# Binding a basic surface on an integrase zinc-binding domain-containing protein

A protein surface that mixes charged and nonpolar groups poses a chemical problem. Its lysines and arginines are already well solvated, so a binder must repay the cost of displacing water while also fitting the aromatic and aliphatic side chains between them. Here the surface belongs to an integrase zinc-binding domain-containing protein from Acer, possibly a single domain of it, and the partner is a 92-residue minibinder. Every structure and binding outcome is computed, and none is measured.

Target sequence: MDPIADYLQNGTLPESPDQARKLKRITTRYCLIEGHLYRKGKSLPFLRCLHPDDAKWALDEVHLGDCGNHVSGERLAYQVLRMGYYWPTIHQDAKKFAQSCEP

Starting binder: MKEIIKMVEKAVKKYGKNKPSNESYLEFLASVAAKYDPDEKDGKELAKLVIKLIKERGIDKGLKKDELENLAYNIVFVGGVEDLEFLDKINQ

In silico complex, binder last:
């Protein structure tokens, strides 16, 4: 996420011409609003992009708010996304989070 | 949902062959999946198809199981793949 924010804020590009073209294309899906990075959602409004520390906070919030036991990682990821949060490894992180709570 | 899965598979097999890179194939796959707004249950089924199509193209080389599942989830529920390091990995 940091390369996208750096480009939007400062115009920073990687040295590789191929990576620079890819970054520019990917960045069209993002915007900065009051210093926070947002991604266009598929059928949802803009999704707030989270750094790893904030991603853990978001997973905790959804898990805590769902008093039901045995919430699957897929459901957790879906609910975090529905709350308007995003990060590239959301599904992987949600599954790991759910597994750590199960036993 | 079976009808949607058949339509997506048909479209990808018909037009996906023309994509010159793994990245362009994944972008095409995401664009096809974006036409549908599945709930959690239907999206899991569509993600299974996405995984199947990615494996058929050979894009899963060097991907761990959880990385492949995350890719499919992002294609179905988010509408794309934005990790530059990950995209470089799959274009090799």
């Amino acid at each position: 996420m940091d390369p996208i924010a750096d480009y939007l804020q400062n115009g920073t590009l990687p040295e590789s011409p191929d990576q620079a073209r890819k970054l520019k294309r990917i960045t069209t899906r993002y915007c900065l609003i009051e210093g926070h990075l947002y991604r266009k959602g598929k059928s949802l409004p803009f999704l707030r992009c989270l750094h790893p520390d904030d991603a853990k906070w978001a997973l905790d919030e959804v898990h805590l708010g769902d008093c039901g036991n045995h919430v699957s990682g897929e459901r957790l990821a879906y609910q975090v996304l529905r709350m308007g949060y995003y990060w590239p490894t959301i599904h992987q992180d949600a599954k790991k989070f759910a597994q750590s709570c199960e036993p | 949902m079976k009808e949607i899965i058949k339509m997506v598979e048909k479209a990808v097999k018909k037009y996906g062959k023309n994509k010159p890179s793994n990245e362009s194939y994944l972008e095409f796959l995401a664009s096809v999946a974006a036409k549908y707004d599945p709930d959690e249950k239907d999206g899991k089924e569509l993600a299974k198809l996405v995984i199947k199509l990615i494996k058929e193209r050979g894009i899963d080389k060097g991907l761990k199981k959880d990385e492949l599942e995350n890719l499919a989830y992002n294609i179905v529920f988010v509408g794309g793949v934005e990790d530059l390091e990950f995209l470089d990995k799959i274009n090799q």

At the start, binder helix 4 lies against the target's Ala77, Tyr78, Leu81 and the stretch from Pro88 to Gln92. Binder helix 2 and the loop after helix 4 face the target's Lys22, Arg25 and Arg29. Each variant makes substitutions in the template, the best binder so far, and is compared with it.

## Helices 4 and 2 of the binder

Consider Asn70His. Relative to the template, predicted affinity is greatly lowered. Asn70 hydrogen-bonds to the target backbone at Pro88, His91 and Gln92 and rests against Thr89, His91 and Gln92. With histidine, no reliable bound arrangement emerges. A rigid ring probably cannot reproduce the geometry of the small amide.

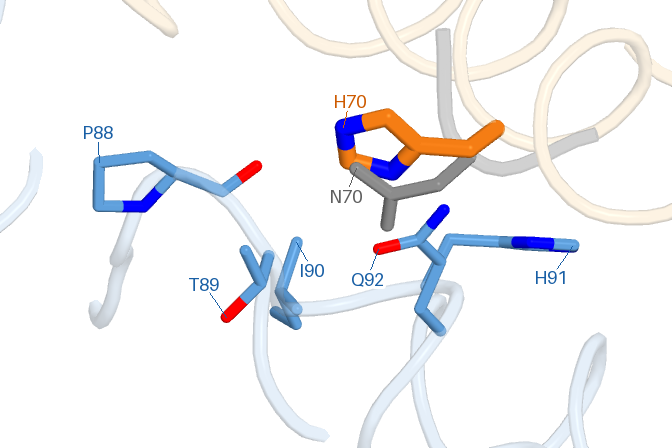
Asn70His beside target residues Pro88 to Gln92, with the old side chain in gray, the new one in orange and the target in blue. Here and below, any dashes link polar atoms that lie close in one sampled model; the text follows the consensus of the predictions, so the two can differ.

Glu23Asp leaves the modelled complex about as stable as before. Glutamate forms salt bridges with target Lys22 and Arg25, while the shorter aspartate keeps only the link to Lys22. Retaining the charge seems to be enough.

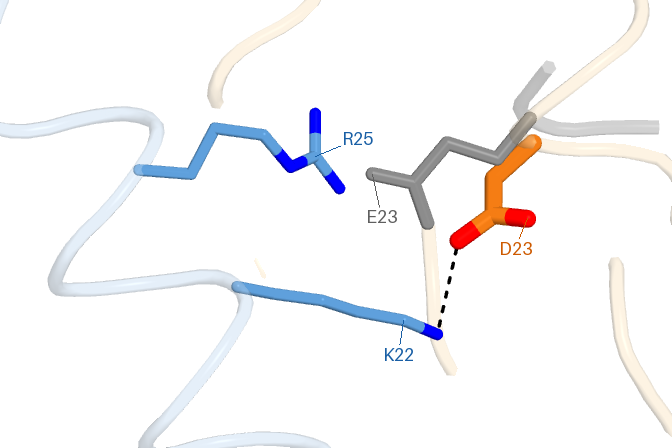
Glu23Asp with target Lys22 and Arg25.

In simulations, the Tyr73Trp variant binds about as favorably as the template. Tyrosine sits among target Ala77, Leu81, Ile90 and His91 and hydrogen-bonds to the backbone of Ala77 and Tyr78. Tryptophan keeps the packing without those bonds, suggesting that the pocket accepts a larger ring and can do without the hydroxyl.

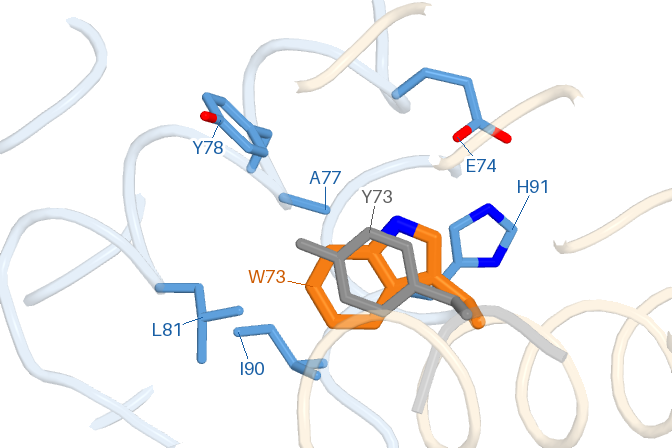
Tyr73Trp among target Glu74, Ala77, Tyr78, Leu81, Ile90 and His91.

With Asn74Met, predicted affinity is lowered. The binder gives up a hydrogen bond to the backbone of target Pro88 and instead touches Tyr86. Nonpolar contact appears to be poor compensation for leaving a backbone group without its partner.

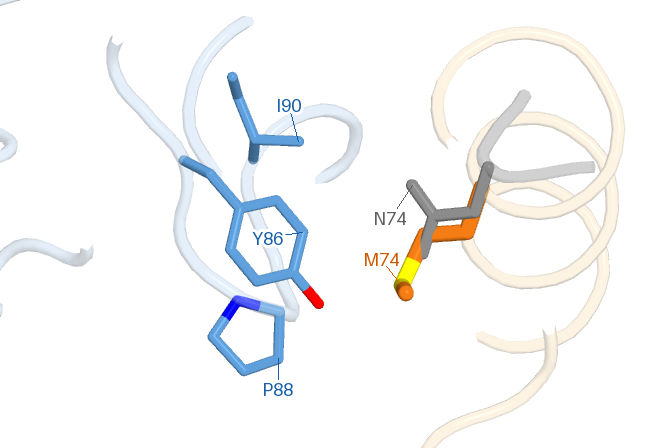
Asn74Met near target Tyr86, Pro88 and Ile90.

Tyr73Ile strongly destabilizes the predicted complex, and no trustworthy placement of the binder is found. Since tryptophan is tolerated, the lost hydroxyl is an unlikely cause. More plausibly, the short, branched isoleucine cannot span the pocket from target Ala77 to His91 as a flat ring does.

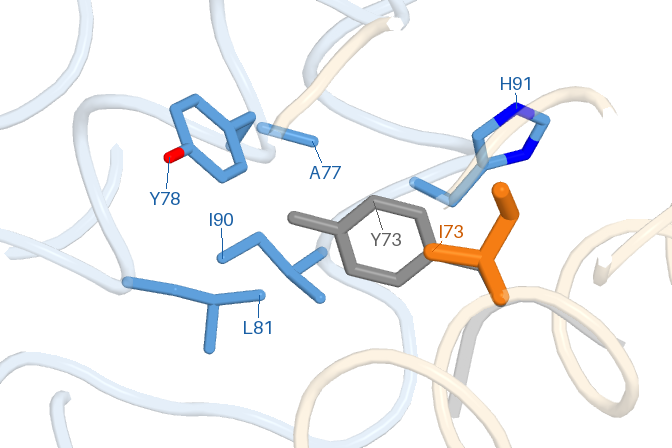
Tyr73Ile with target Ala77, Tyr78, Leu81, Ile90 and His91.

The Ala33Gln + Tyr73Phe variant is computed to bind more favorably and becomes the template. Gln33 makes the same backbone hydrogen bond to target Lys42 as alanine. Phe73 gives up the hydroxyl's bonds, keeps the pocket contacts and adds packing against target Tyr78. Elsewhere, binder Asp37 gains a salt bridge to target Arg82. A nonpolar ring may suit this largely nonpolar pocket, but the two substitutions arrive together, so neither can be credited alone.

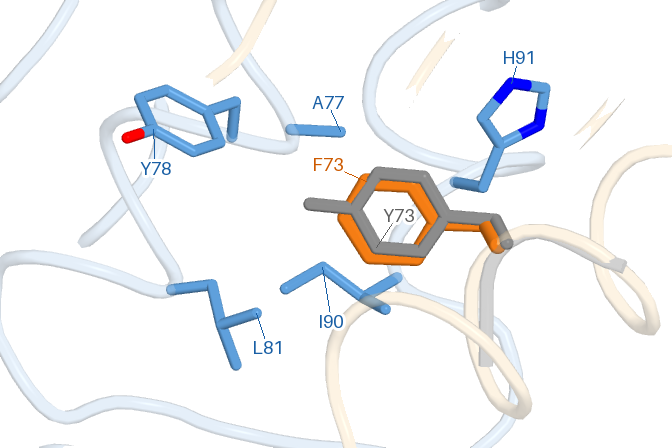
Tyr73Phe with target Ala77, Tyr78, Leu81, Ile90 and His91.

## The binder's loop at Glu82 and the rim of the interface

Consider Glu82Asp. Predicted affinity is raised, and this variant is the new template. Both acids lie against target Ile26 and Tyr30, hydrogen-bond to Tyr30 and pair with Arg39. Aspartate loses the contacts with target Arg29 and Tyr86 in this model, so the contacts alone do not explain the gain. One possibility is that a shorter side chain costs less flexibility to hold in place.

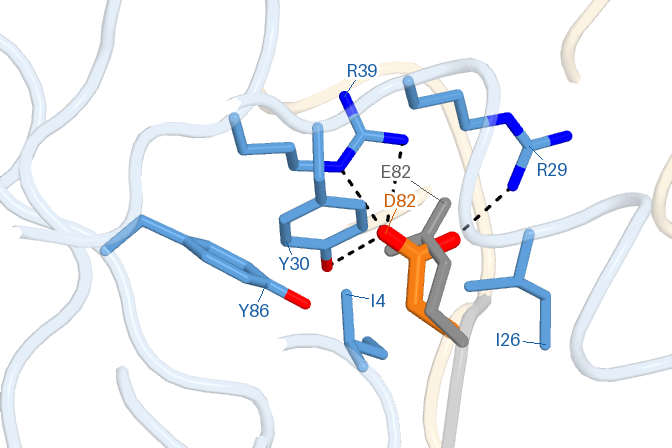
Glu82Asp among target Ile4, Ile26, Arg29, Tyr30, Arg39 and Tyr86.

Gln33Leu leaves the stability of the computed complex essentially unchanged, so Gln33 stays. The hydrogen bond to target Lys42 comes from the binder's main chain, which leucine supplies equally well.

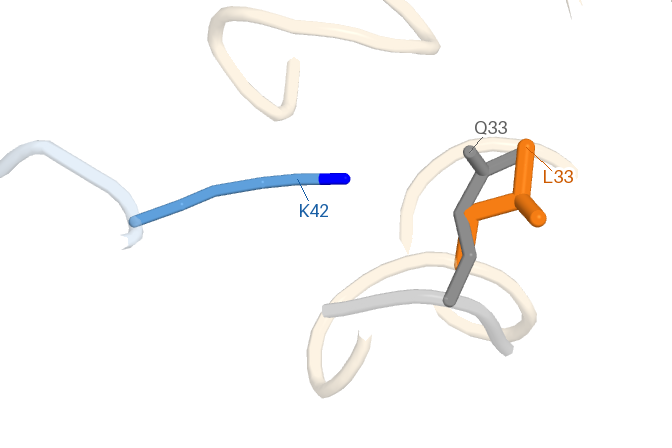
Gln33Leu beside target Lys42.

In simulations, Asp83Glu binds about as well as the template. Aspartate only grazes target Pro88, and the longer glutamate settles against it. That added contact at the edge brings no evident benefit.

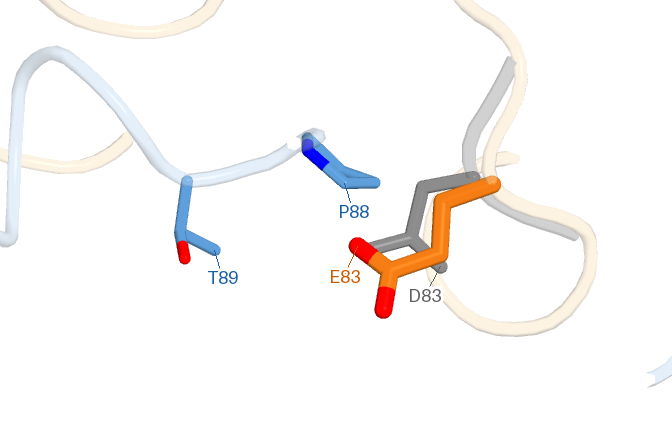
Asp83Glu near target Pro88 and Thr89.

With Glu27Asp, predicted affinity is neither raised nor lowered to any clear degree. Aspartate no longer lies along target Arg25 but preserves the salt bridge, and the flexible arginine can presumably meet either acid.

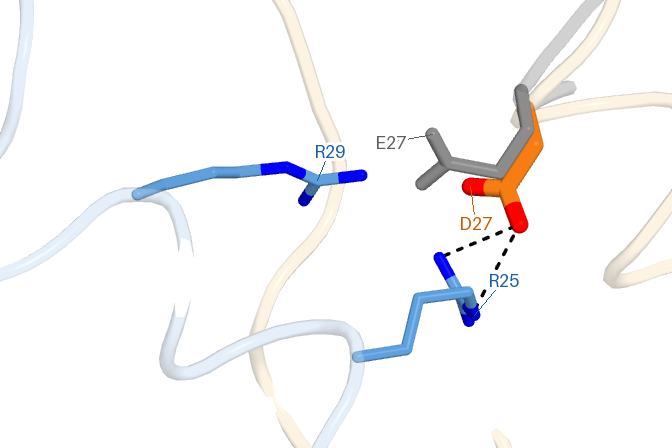
Glu27Asp facing target Arg25 and Arg29.

Lys44Asn makes little difference to the modelled complex. Both side chains merely brush target Glu74, so the lysine's charge probably contributes little.

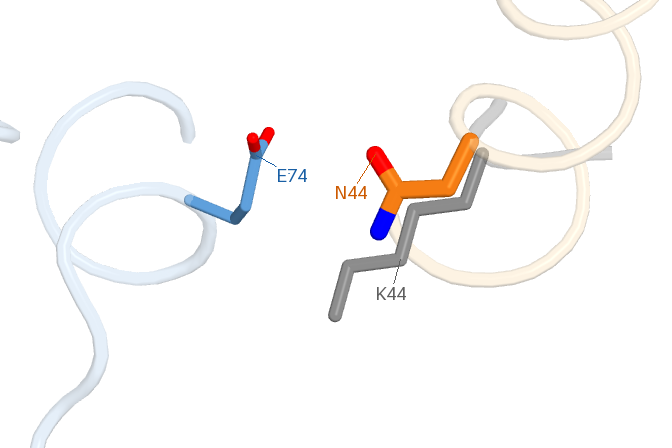
Lys44Asn near target Glu74.

The Leu84Met variant is predicted to bind about as favorably as the template. Leucine covers target Lys22, Leu23 and Ile26, whereas methionine exchanges Ile26 for Gln19. This patch seems to accept either nonpolar shape.

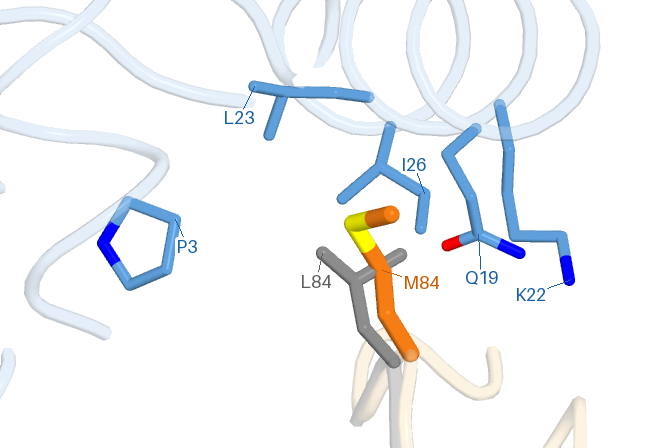
Leu84Met with target Pro3, Gln19, Lys22, Leu23 and Ile26.

Consider Asn91Asp. Predicted affinity is raised, and the substitution joins the template. Asparagine makes only glancing contact with target Lys22, aspartate has no persistent partner, and binder Glu23 loses its salt bridge to Lys22. Direct contacts therefore do not account for the result. Longer-range attraction to the basic surface is a reasonable, unproven explanation.

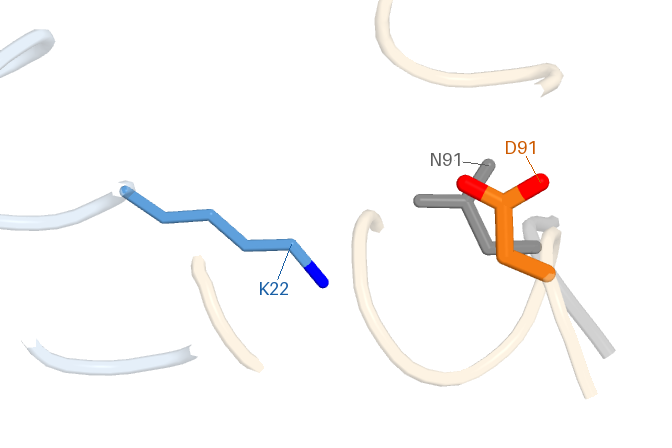
Asn91Asp near target Lys22.

## The target's Pro88 to Gln92 backbone and basic patch

Asn70Gln destabilizes the predicted complex. Glutamine still hydrogen-bonds to the backbone of target Pro88, His91 and Gln92, but it no longer nestles against Gln92. The amide is the same, so the extra methylene probably spoils a close fit. Hydrogen bonds can survive a substitution without being equally favorable.

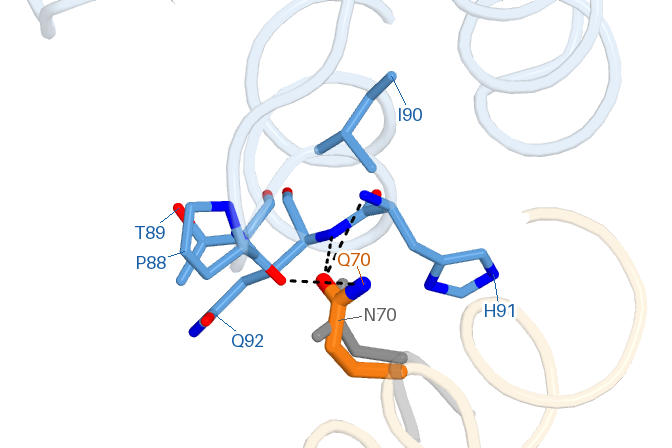
Asn70Gln beside target residues Pro88 to Gln92.

In simulations, the Glu23Asp + Gly80Asp variant binds far less favorably than the template. Asp23 retains glutamate's salt bridges, here to target Arg21 and Arg25. Asp80 pairs with target Arg25 and Arg29, where glycine had little contact. Meanwhile, binder Asp37 loses a hydrogen bond to the backbone of target Ser43, and binder Asp91 replaces Asp88 as the partner of target Lys22.

Glu23Asp was tolerated in an earlier template, so suspicion falls on Gly80Asp, although it is not tested alone. Glycine allows backbone angles that the loop may need, and new salt bridges need not repay such strain.

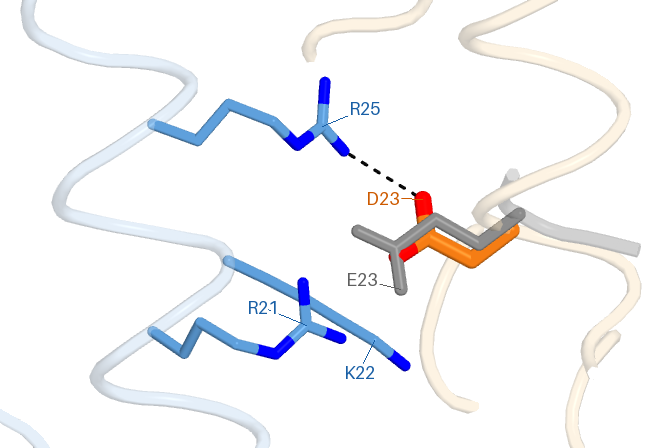
Glu23Asp with target Arg21, Lys22 and Arg25.

With Glu23Val, predicted affinity is lowered. Valine still touches target Lys22 but cannot pair with Arg21 or Arg25, and a new salt bridge from binder Asp91 to Lys22 does not make up the loss. Read alongside the lone aspartate substitution, this suggests that charge matters more than length at position 23.

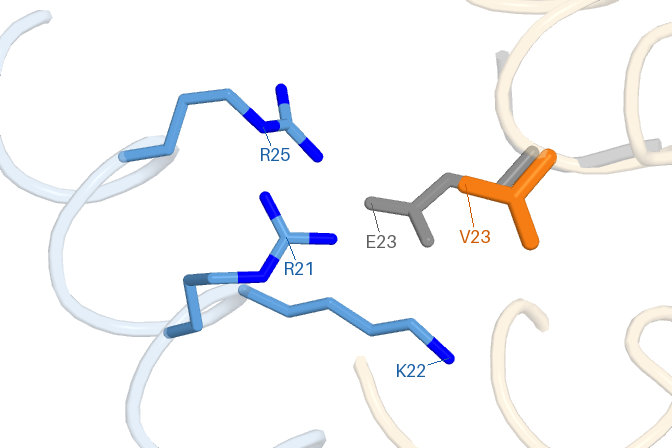
Glu23Val with target Arg21, Lys22 and Arg25.

Asn74His + Phe77Leu greatly destabilizes the modelled complex. His74 abandons the backbone of target Pro88 to hydrogen-bond and pack with Tyr86. Leu77 keeps contact with target Tyr78 but no longer reaches Leu81. The shift at position 74 resembles that seen with methionine, though either substitution, or both, could be responsible.

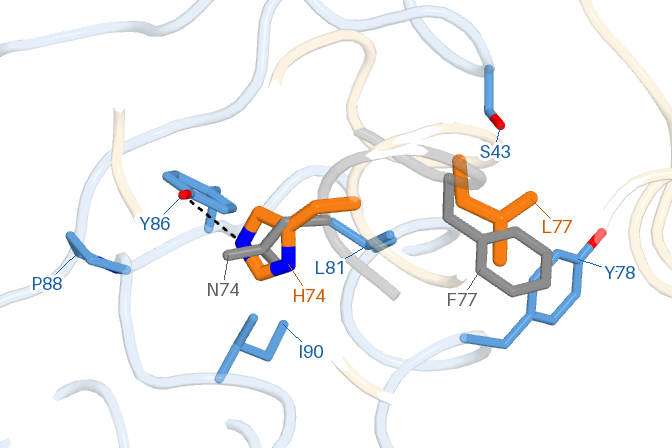
Asn74His + Phe77Leu among target Ser43, Tyr78, Leu81, Tyr86, Pro88 and Ile90.

Made in the current template, Asn70His is again computed to bind far less favorably. This time there is a structure to inspect. Histidine hydrogen-bonds to target His91 but loses asparagine's backbone bonds and its contact with Thr89. Binder Asp66 also releases target Gln92, and binder Phe73 loses contact with target Ile90. The ring appears to disturb the seating of helix 4 well beyond its own position.

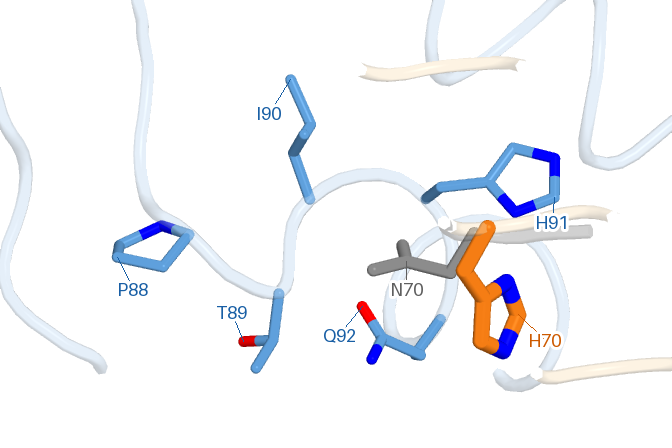
Asn70His with target Pro88, Thr89, Ile90, His91 and Gln92.

Consider Glu69Arg + Leu87Pro. Predicted affinity is greatly lowered. Arg69 removes a close approach between Glu69 and the like-charged target Glu74, but makes only faint contact with His91. Pro87 loses leucine's light contacts with target Lys22, Arg25 and Ile26, and binder Leu84 parts from target Leu23. Proline may distort helix 5, and arginine adds positive charge near a basic target, but their effects cannot be separated.

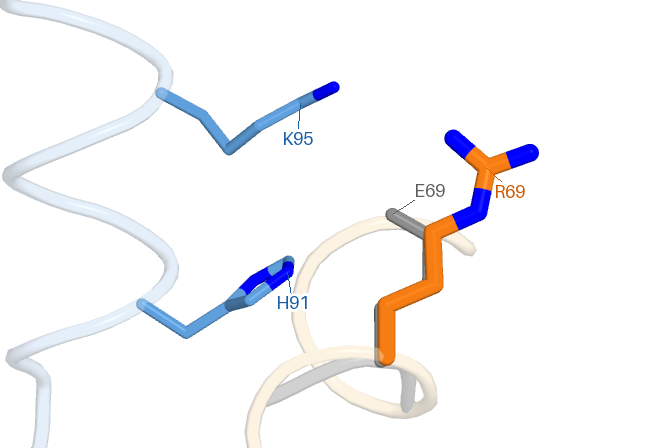
Glu69Arg near target His91 and Lys95.

## The interface as a whole

The best design carries Ala33Gln + Tyr73Phe + Glu82Asp + Asn91Asp. It is predicted to bind far more favorably than the starting binder, and its interface is modelled with confidence.

Final binder: MKEIIKMVEKAVKKYGKNKPSNESYLEFLASVQAKYDPDEKDGKELAKLVIKLIKERGIDKGLKKDELENLAFNIVFVGGVDDLEFLDKIDQ

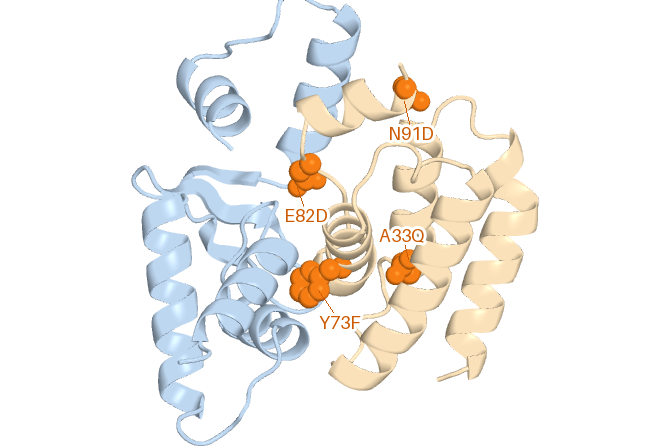
The final complex, with the target in pale blue, the binder in pale orange and side chains that differ from the start as orange spheres.

The predictions favor an interface built around binder helix 4. Asparagine is preferred at positions 70 and 74, where its short amide meets the target backbone between Pro88 and Gln92. Position 73 calls for an aromatic ring in the pocket formed by target Ala77, Tyr78, Leu81, Ile90 and His91, and the best design uses phenylalanine. Binder Phe77 and Val78 extend this nonpolar face, though neither is varied alone.

Around that center, the predictions favor acids: aspartate at binder position 82 against target Tyr30 and Arg39, a carboxylate at position 23 facing target Arg21, Lys22 and Arg25, and aspartate at position 91. Binder positions 27, 33, 44, 83 and 84 tolerate the alternatives tried.

The models argue against longer or bulkier side chains at position 70, methionine at 74, isoleucine at 73 and removal of the charge at 23. With less certainty, because the evidence comes from paired substitutions, they also discourage replacing Gly80 or Phe77, placing histidine at 74 or arginine at 69, and introducing proline into helix 5.